# Side-chain replacements in a minibinder against RNA polymerase subunit sigma-24

The target is RNA polymerase subunit sigma-24 from unclassified Candidatus Aminicenantes, possibly a single domain of it.

Target sequence: MNLQELYDRYGEKMYQYLALRLGSKADAEDVLQETFCRLARYAVRWALIGNPRAFVFKVLRNEFNRHLKRRITQVRLERAALNEQENTPARSSALPADPEDAVLSKSVEGVLSGLPDEQKEVVILKVFQGFSFREIGGICRVSTATAASRYRYGMDKIRSRLEGKP

Starting minibinder, 84 residues: MSEADKKFGKAISKYYEEKLKENPNFLKDEDGKPNINQLGNLFLALGDLEEMEKLIKFLEKVYGPDSELVKEAKKLYEKAKKEQ

The predicted pose of the binder on its target:
């Protein structure tokens, strides 16, 4: 499968996932590009992969986590530089998601913004990507039971926040 | 059905309507066929028959009432209706 075929088949679904996980269109596009570059360099016999969509999302999740780790490091370095100047805290870009985005309770992005990362990823994979809990377990490298329990806890938290409970 | 479930269902419906206006293939799989698993999980998360009907009416406008996607969505609606 060549790069154009990968983009045509999975590009929109991958972008949908990233847009819900990341509050930045630019960050979503960067992770998408990195994922395609990795898939294109990967010598994969696609005919031997029993579930290509789950495999693609496993690679995507790995690239997402790598990107998130780099952003956390970058934020720490910027914060250290500002502390040397004794000034008001400056917010550059929010990664992981800014807790104040949770105030946007009527949008999907706002509803999801308050979830712990591992619950948010499972809710997105289940509701918006259509994966089974078994597939989510494979993507996230957890048991099927753990995937189902993360989904339940995430949904309970969404319900609690939408009912106005702390 | 709780008030929170209704609010979440409305947010999901609005999200899908916006995405389908941008890309009519948003609810199709990589082969261009209805993404049955996505539709099924979406309808379970909506939970509300009223929101399901609203989304089906929107899909009928976009694809026509006889489209494969609308037929599958109506099957899921009828199943949910019987399970009340």
């Amino acid at each position: 499968m060549n790069l154009q075929e990968l983009y045509d088949r999975y590009g929109e679904k991958m972008y949908q996932y990233l847009a819900l996980r990341l509050g930045s269109k630019a960050d979503a596009e960067d992770v998408l590009q990195e994922t395609f570059c990795r898939l294109a360099r990967y010598a994969v016999r696609w005919a031997l992969i029993g579930n290509p969509r789950a495999f693609v999302f496993k690679v995507l999740r790995n690239e997402f986590n790598r990107h998130l780790k780099r952003r956390i490091t970058q934020v720490r370095l910027e914060r250290a530089a500002l502390n040397e100047q004794e000034n008001t805290p400056a917010r550059s870009s929010a990664l992981p998601a800014d807790p104040e985005d949770a105030v946007l309770s009527k949008s999907v992005e706002g509803v999801l913004s308050g979830l712990p990362d591992e619950q948010k990823e499972v809710v997105i994979l289940k509701v918006f990507q259509g994966f089974s809990f078994r597939e989510i377990g494979g993507i996230c490298r957890v048991s099927t039971a753990t995937a189902a329990s993360r989904y339940r806890y995430g949904m309970d938290k969404i319900r609690s926040r939408l009912e106005g409970k702390p | 059905m709780s008030e929170a479930d209704k609010k979440f269902g409305k947010a999901i419906s609005k999200y899908y309507e916006e995405k389908l206006k941008e890309n009519p293939n948003f609810l199709k799989d990589e082969d261009g066929k209805p993404n049955i698993n996505q539709l099924g999980n979406l309808f379970l998360a909506l939970g509300d028959l009223e929101e399901m009907e609203k989304l089906i009416k929107f899909l009928e406008k976009v694809y026509g009432p006889d489209s494969e996607l609308v037929k599958e969505a109506k099957k899921l609606y009828e199943k949910a209706k019987k399970e009340q």

Every structure described here, and every gain, loss or lack of change, is a computational estimate rather than a measurement.

## Round 1: Y15->K

Replacing Y15, in the binder's first helix, with lysine is predicted to diminish binding sharply relative to the starting design. The tyrosine lies against the target's L20, V108 and F128. The lysine variant cannot be placed reliably on the target, so its contacts are unknown, but a flexible, charged chain is probably a poor substitute for a ring on this hydrophobic patch.

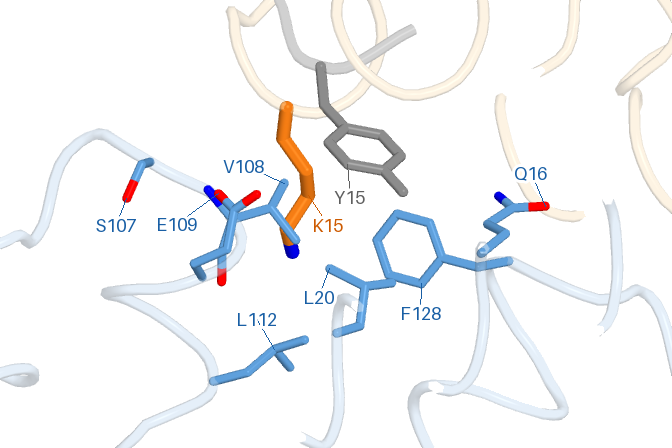
Y15->K laid onto the earlier pose near target L20, V108 and F128, with the old side chain gray, the new one orange and target residues blue. Dashes in these pictures mark polar contacts in a single prediction; some don't hold up in repeat predictions, and the text doesn't count them.

## Round 2: N23->S and E30->F

With N23->S and E30->F together in the binder's loop, the design is inferior by the score. S23 hydrogen-bonds to target E12, which the asparagine only grazed. F30 keeps the glutamate's contacts with target R9 and Y10 and reaches R53, but binder D31 loses its salt bridge to R9. Weaker charge pairing may outweigh the new contacts, although the two replacements cannot be judged separately.

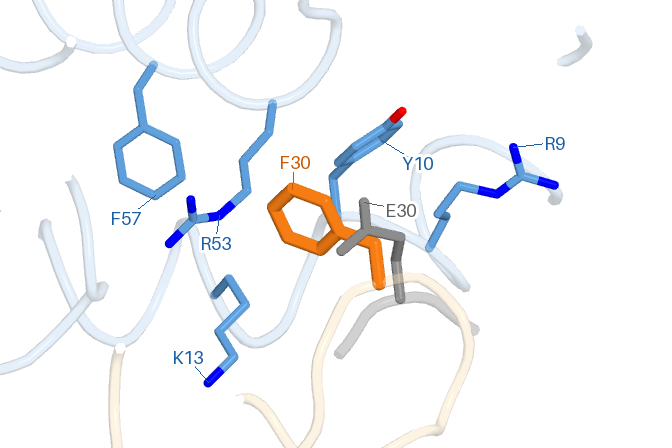
E30->F with target R9, Y10, K13, R53 and F57.

## Round 3: D31->Q

The modelled interface deteriorates badly when binder D31 becomes glutamine. This loop aspartate forms a salt bridge with target R9, whereas the neutral amide finds no lasting partner. Binder N41 also loses its hydrogen bond to the backbone of target K126. The negative charge seems to anchor the loop in a way that polarity alone cannot.

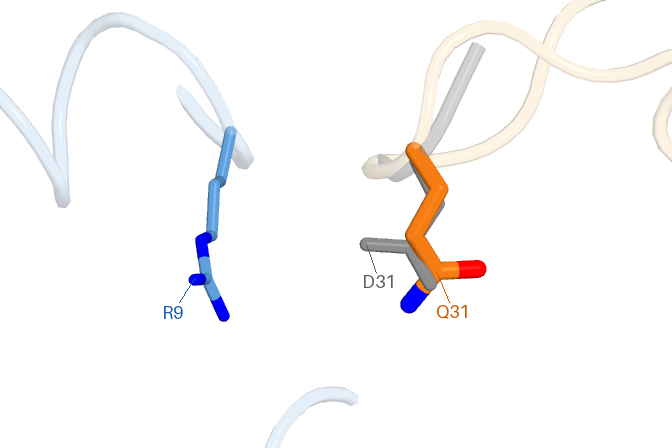
D31->Q beside target R9.

## Round 4: L27->Q

L27->Q, also in the binder's loop, is expected to give a much weaker binder. The leucine only brushes target K13, yet the variant has no dependable bound arrangement. The contacts do not explain this; perhaps the leucine supports the loop's own shape.

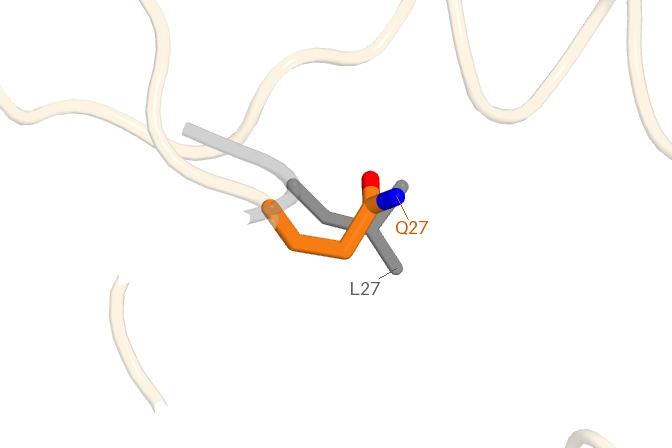
L27->Q, with no target residue close enough to be drawn.

## Round 5: K7->F

Phenylalanine in place of K7, in the binder's first helix, is predicted to be damaging. The lysine rests against target L162 and hydrogen-bonds to its backbone. The ring keeps touching L162 and adds target K106, but cannot donate that bond, and the extra surface apparently does not make up for it.

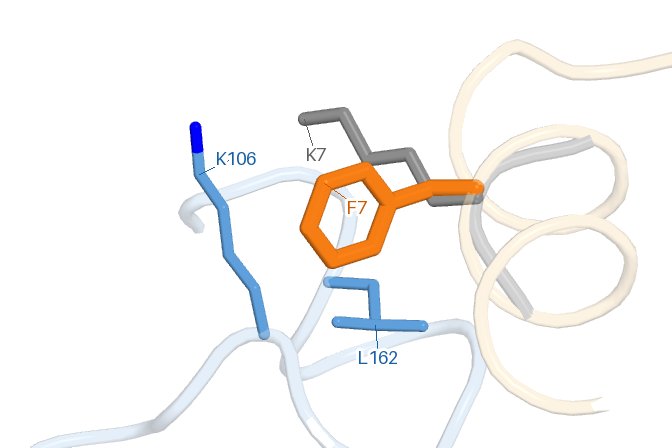
K7->F with target K106 and L162.

## Round 6: Y16->F

Y16->F, in the binder's first helix, is predicted to be tolerated, with essentially no change. Either ring sits against target F128, and binder Y15 picks up a hydrogen bond to target Q16 in the variant. The hydroxyl at position 16 therefore looks dispensable. With no advantage gained, the starting design remains the current lead.

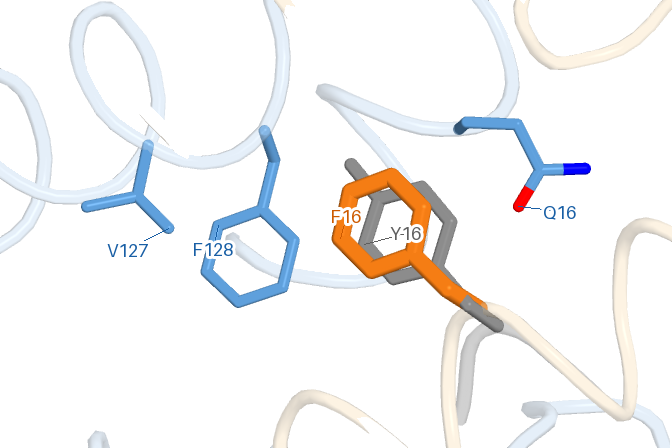
Y16->F with target Q16, V127 and F128.

## Round 7: N41->D

Changing N41, in the binder's second helix, to aspartate makes the design far inferior by the score. The asparagine lies against target K126 and hydrogen-bonds to its backbone. Aspartate trades that bond for a salt bridge with the same lysine, while binder Y15 and Y16 gain hydrogen bonds to target Q16 and the V127 backbone, respectively. These additions evidently fall short. An amide can donate to a backbone carbonyl and a carboxylate cannot, which may be the decisive difference.

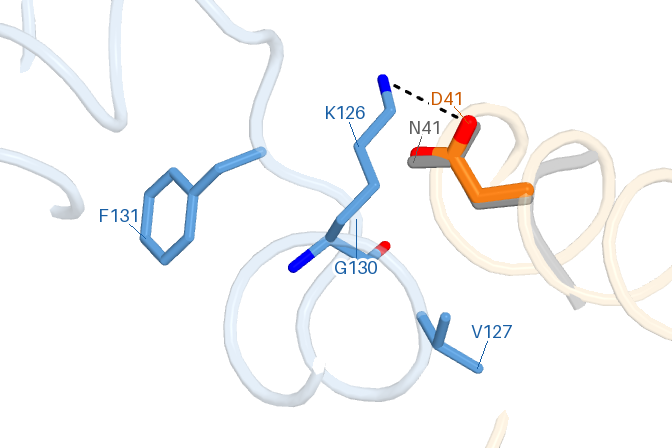
N41->D with target K126, V127, G130 and F131.

## Round 8: I12->F and Y15->I

The pair I12->F and Y15->I, in the binder's first helix, is predicted to diminish binding greatly. Where I12 only skimmed the target, F12 reaches V111, V127, F128, M155 and I158. I15 keeps target V108 and F128 and adds S107 and V111, but gives up L20.

Elsewhere on the helix, binder F8 shifts from target V111 toward R159 and L162, which binder A4 stops touching, and binder Y16 hydrogen-bonds to the target's V127 backbone. The helix may be seated less well despite the added contacts, but neither replacement can be blamed alone.

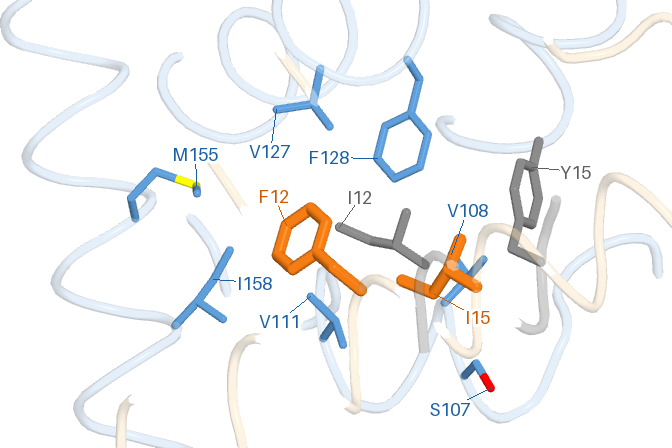
I12->F and Y15->I among target S107, V108, V111, V127, F128, M155 and I158.

## Round 9: A11->L and Y16->F

The modelled interface improves with A11->L and Y16->F in the binder's first helix. The small alanine hardly reaches target K106, S107 and V108, whereas leucine settles against K106 and S107. F16 stays on target F128, and binder F8 gains contact with target L162.

Since Y16->F alone was neutral, the leucine is the likelier source of the gain, presumably by covering surface that alanine leaves open. Both replacements are carried forward in what is now the current lead.

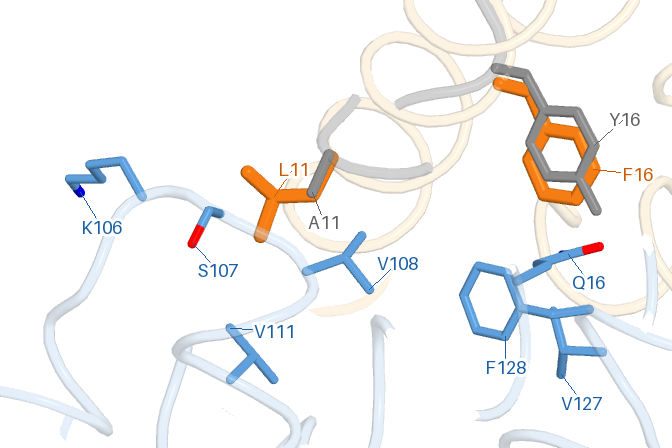
A11->L and Y16->F with target K106, S107, V108, V127 and F128.

## Round 10: I12->L

With I12->L in its first helix, the design is expected to be a stronger binder than the current lead. The isoleucine makes only glancing contact with target V108 and V127, while leucine fits against V127 and F128. The two are the same size, so shape is the probable explanation: leucine branches farther from the backbone and also suits a helix better. This variant becomes the current lead.

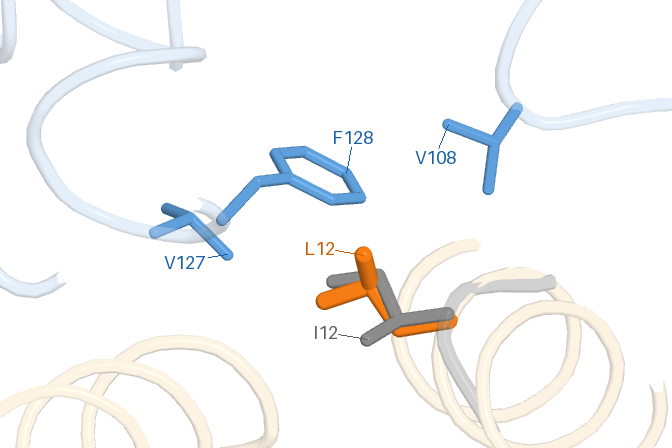
I12->L with target V108, V127 and F128.

## Round 11: Y15->R

Arginine at binder position 15 is inferior by the score. In the current lead, Y15 spans target L20, V108, E109 and F128. Arginine keeps V108 and forms a salt bridge with E109, and binder K7 gains a hydrogen bond to the backbone of target K165, but position 15 no longer touches L20 or F128. As with lysine, a charged chain seems unable to stand in for the ring's broad hydrophobic contact.

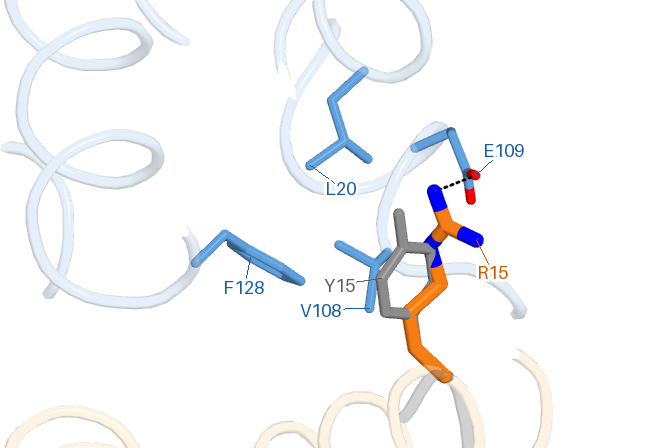
Y15->R with target L20, V108, E109 and F128.

## Round 12: E30->R

Reversing the charge in the binder's loop with E30->R is predicted to be highly damaging. In the current lead, the glutamate lies against target R9 and Y10 and forms a salt bridge with R53. Arginine pairs with target E5 instead, leaving Y10 and R53 and bringing its positive charge close to R9. Binder K28 also loses its backbone hydrogen bond to target K13.

New contacts from binder Y15, N23 and N41, to target Q16, E12 and G130 respectively, do not compensate. This arginine-bearing patch appears to prefer an acidic partner.

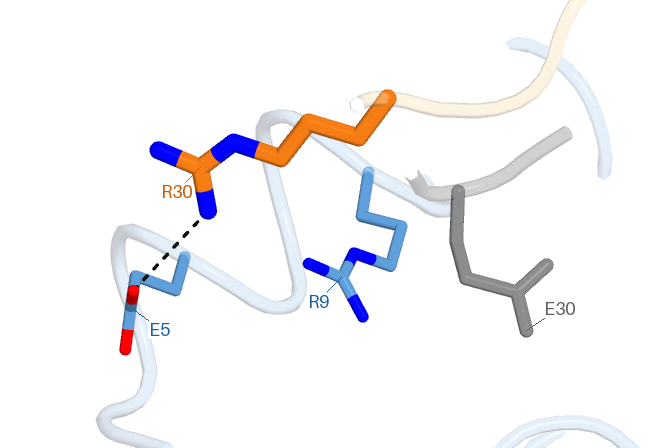
E30->R near target E5 and R9, with the old binder laid onto the new pose.

## Round 13: L12->F

The modelled interface deteriorates when binder L12 is enlarged to phenylalanine. The ring keeps target F128 but exchanges V127 for V108. Binder L11 gains contact with target V108 and V111, while binder Y15 loses target E109. These shifts suggest that the ring fits only by rearranging its neighbors.

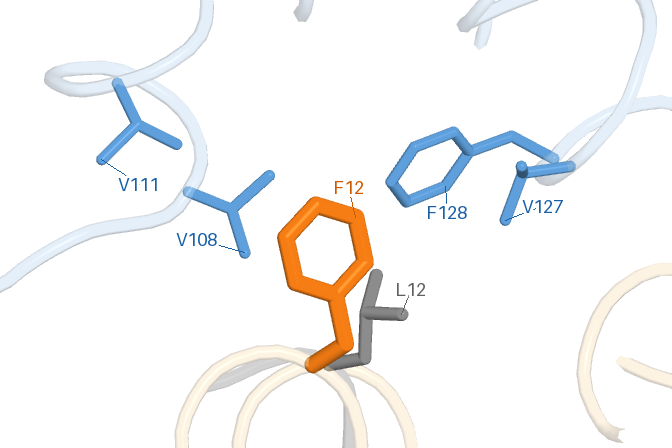
L12->F with target V108, V111, V127 and F128.

## Round 14: N41->K

N41->K, in the binder's second helix, is expected to yield a far weaker binder. In the current lead, the asparagine hydrogen-bonds to the backbone at target K126 and F131. Lysine makes no persistent target contact, and the only gain is between binder L11 and target L162. It is probably too long for those bonds, and its charge is ill suited to the neighborhood of K126. With the aspartate result, this points to a need for a short, neutral amide.

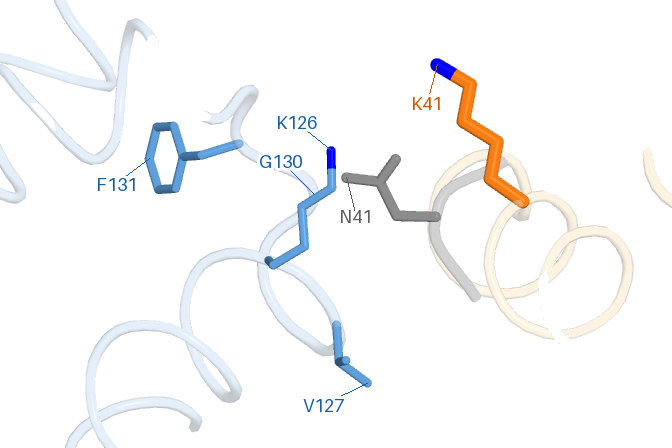
N41->K with target K126, V127, G130 and F131.

## Round 15: L12->V

Shortening binder L12 to valine is predicted to diminish binding. Both side chains touch target V127 and F128, so the identity of the partners does not explain the drop. Valine probably fills the space less completely and, like isoleucine, branches close to the backbone, which is less favorable in a helix.

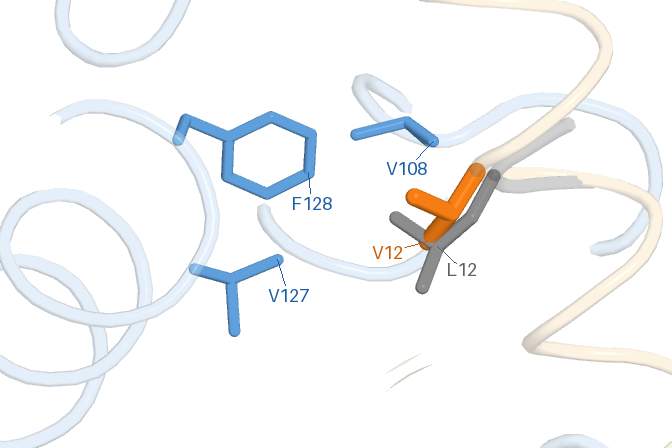
L12->V with target V108, V127 and F128.

## Round 16: N25->L

N25->L, in the binder's loop, leaves the design about level by the score. Asparagine and leucine alike make only marginal contact with target K13, so the added hydrophobic surface seems to have little to bury itself against. The replacement is not carried forward.

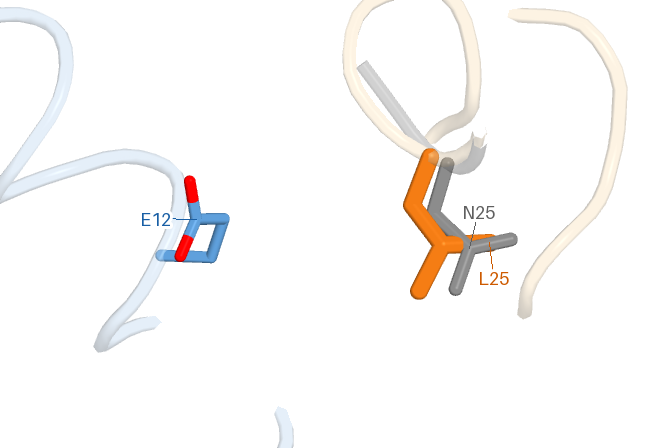
N25->L near target E12.

## Round 17: Q38->I

The modelled interface deteriorates severely with Q38->I in the binder's second helix. The glutamine hydrogen-bonds to target K13 and to the backbone of F128, and also lies against F128. Isoleucine can make neither bond and touches only target Q129. The likely cost is the loss of a polar link between two parts of the target that are distant in sequence.

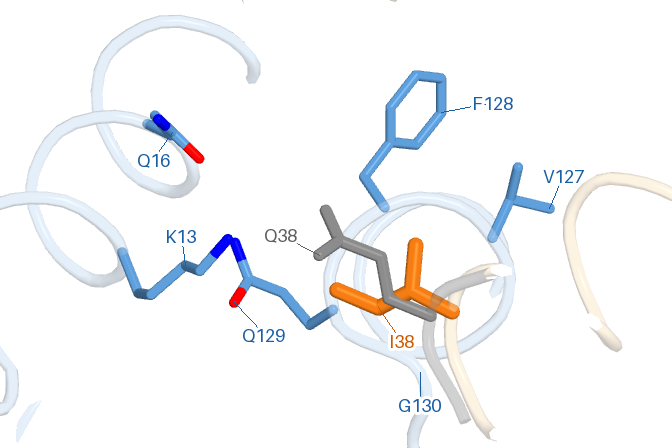
Q38->I with target K13, Q16, V127, F128, Q129 and G130.

## Round 18: A4->V and F16->R

Together, A4->V and F16->R in the binder's first helix are predicted to be very damaging. In the current lead, A4 nestles against target R159, L162 and E163, and F16 against target F128. The variant yields no trustworthy model of the complex. Valine may crowd a close approach, or arginine may suit the aromatic contact poorly, but this round cannot distinguish the two.

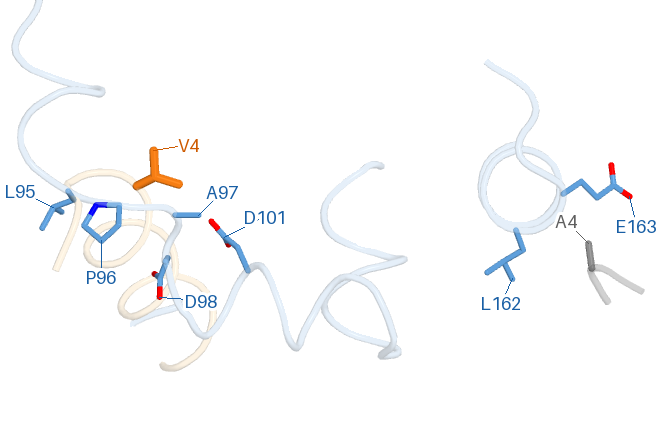
A4->V laid onto the earlier pose, near target L95, P96, A97, D98, D101, L162 and E163.

## The design with A11->L, I12->L and Y16->F

The best design overall is the one from round 10, carrying A11->L, I12->L and Y16->F. It is far superior to the starting design by the score, and its interface is modelled with confidence.

Final sequence: MSEADKKFGKLLSKYFEEKLKENPNFLKDEDGKPNINQLGNLFLALGDLEEMEKLIKFLEKVYGPDSELVKEAKKLYEKAKKEQ

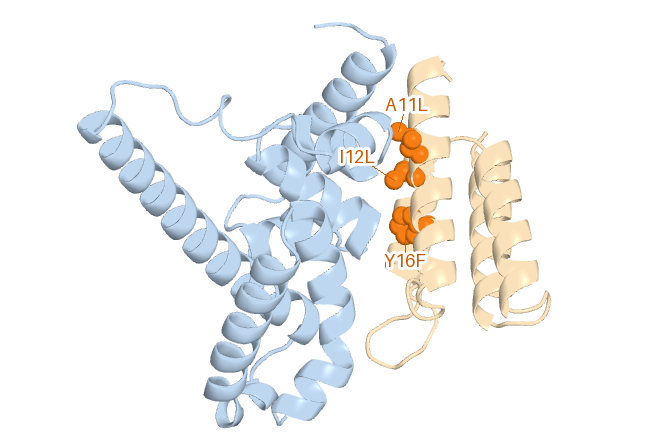
The whole final complex, with the target pale blue, the binder pale orange and the side chains that differ from the start as orange spheres.

## What the predictions favor against this target

Along the binder's first helix, the predictions favor well-fitted hydrophobic side chains. Leucine at 11 covers target K106 and S107. Leucine at 12 meets target V127 and F128 and is preferred to isoleucine, valine and phenylalanine. Tyrosine at 15 spans target L20, V108 and F128, and either tyrosine or phenylalanine serves at 16. Lysine is preferred to phenylalanine at 7. Binder A4, D5 and F8 hold the region around target M155 to E163, D5 through a salt bridge to R159, though none was varied alone.

In the binder's loop, the predictions favor acids at 30 and 31, facing target R53 and R9, and retaining L27 despite its slight contact. Position 25 accepts asparagine or leucine. In the second helix, they favor the amides Q38 and N41, which hydrogen-bond to target K13 and to the backbone between K126 and F131.

The changes to avoid are positive charge at binder position 15, removal or reversal of the loop's negative charges, and loss of either amide. A new salt bridge or a larger side chain does not guarantee a predicted gain here, especially when it displaces a backbone hydrogen bond or a well-seated hydrophobic contact.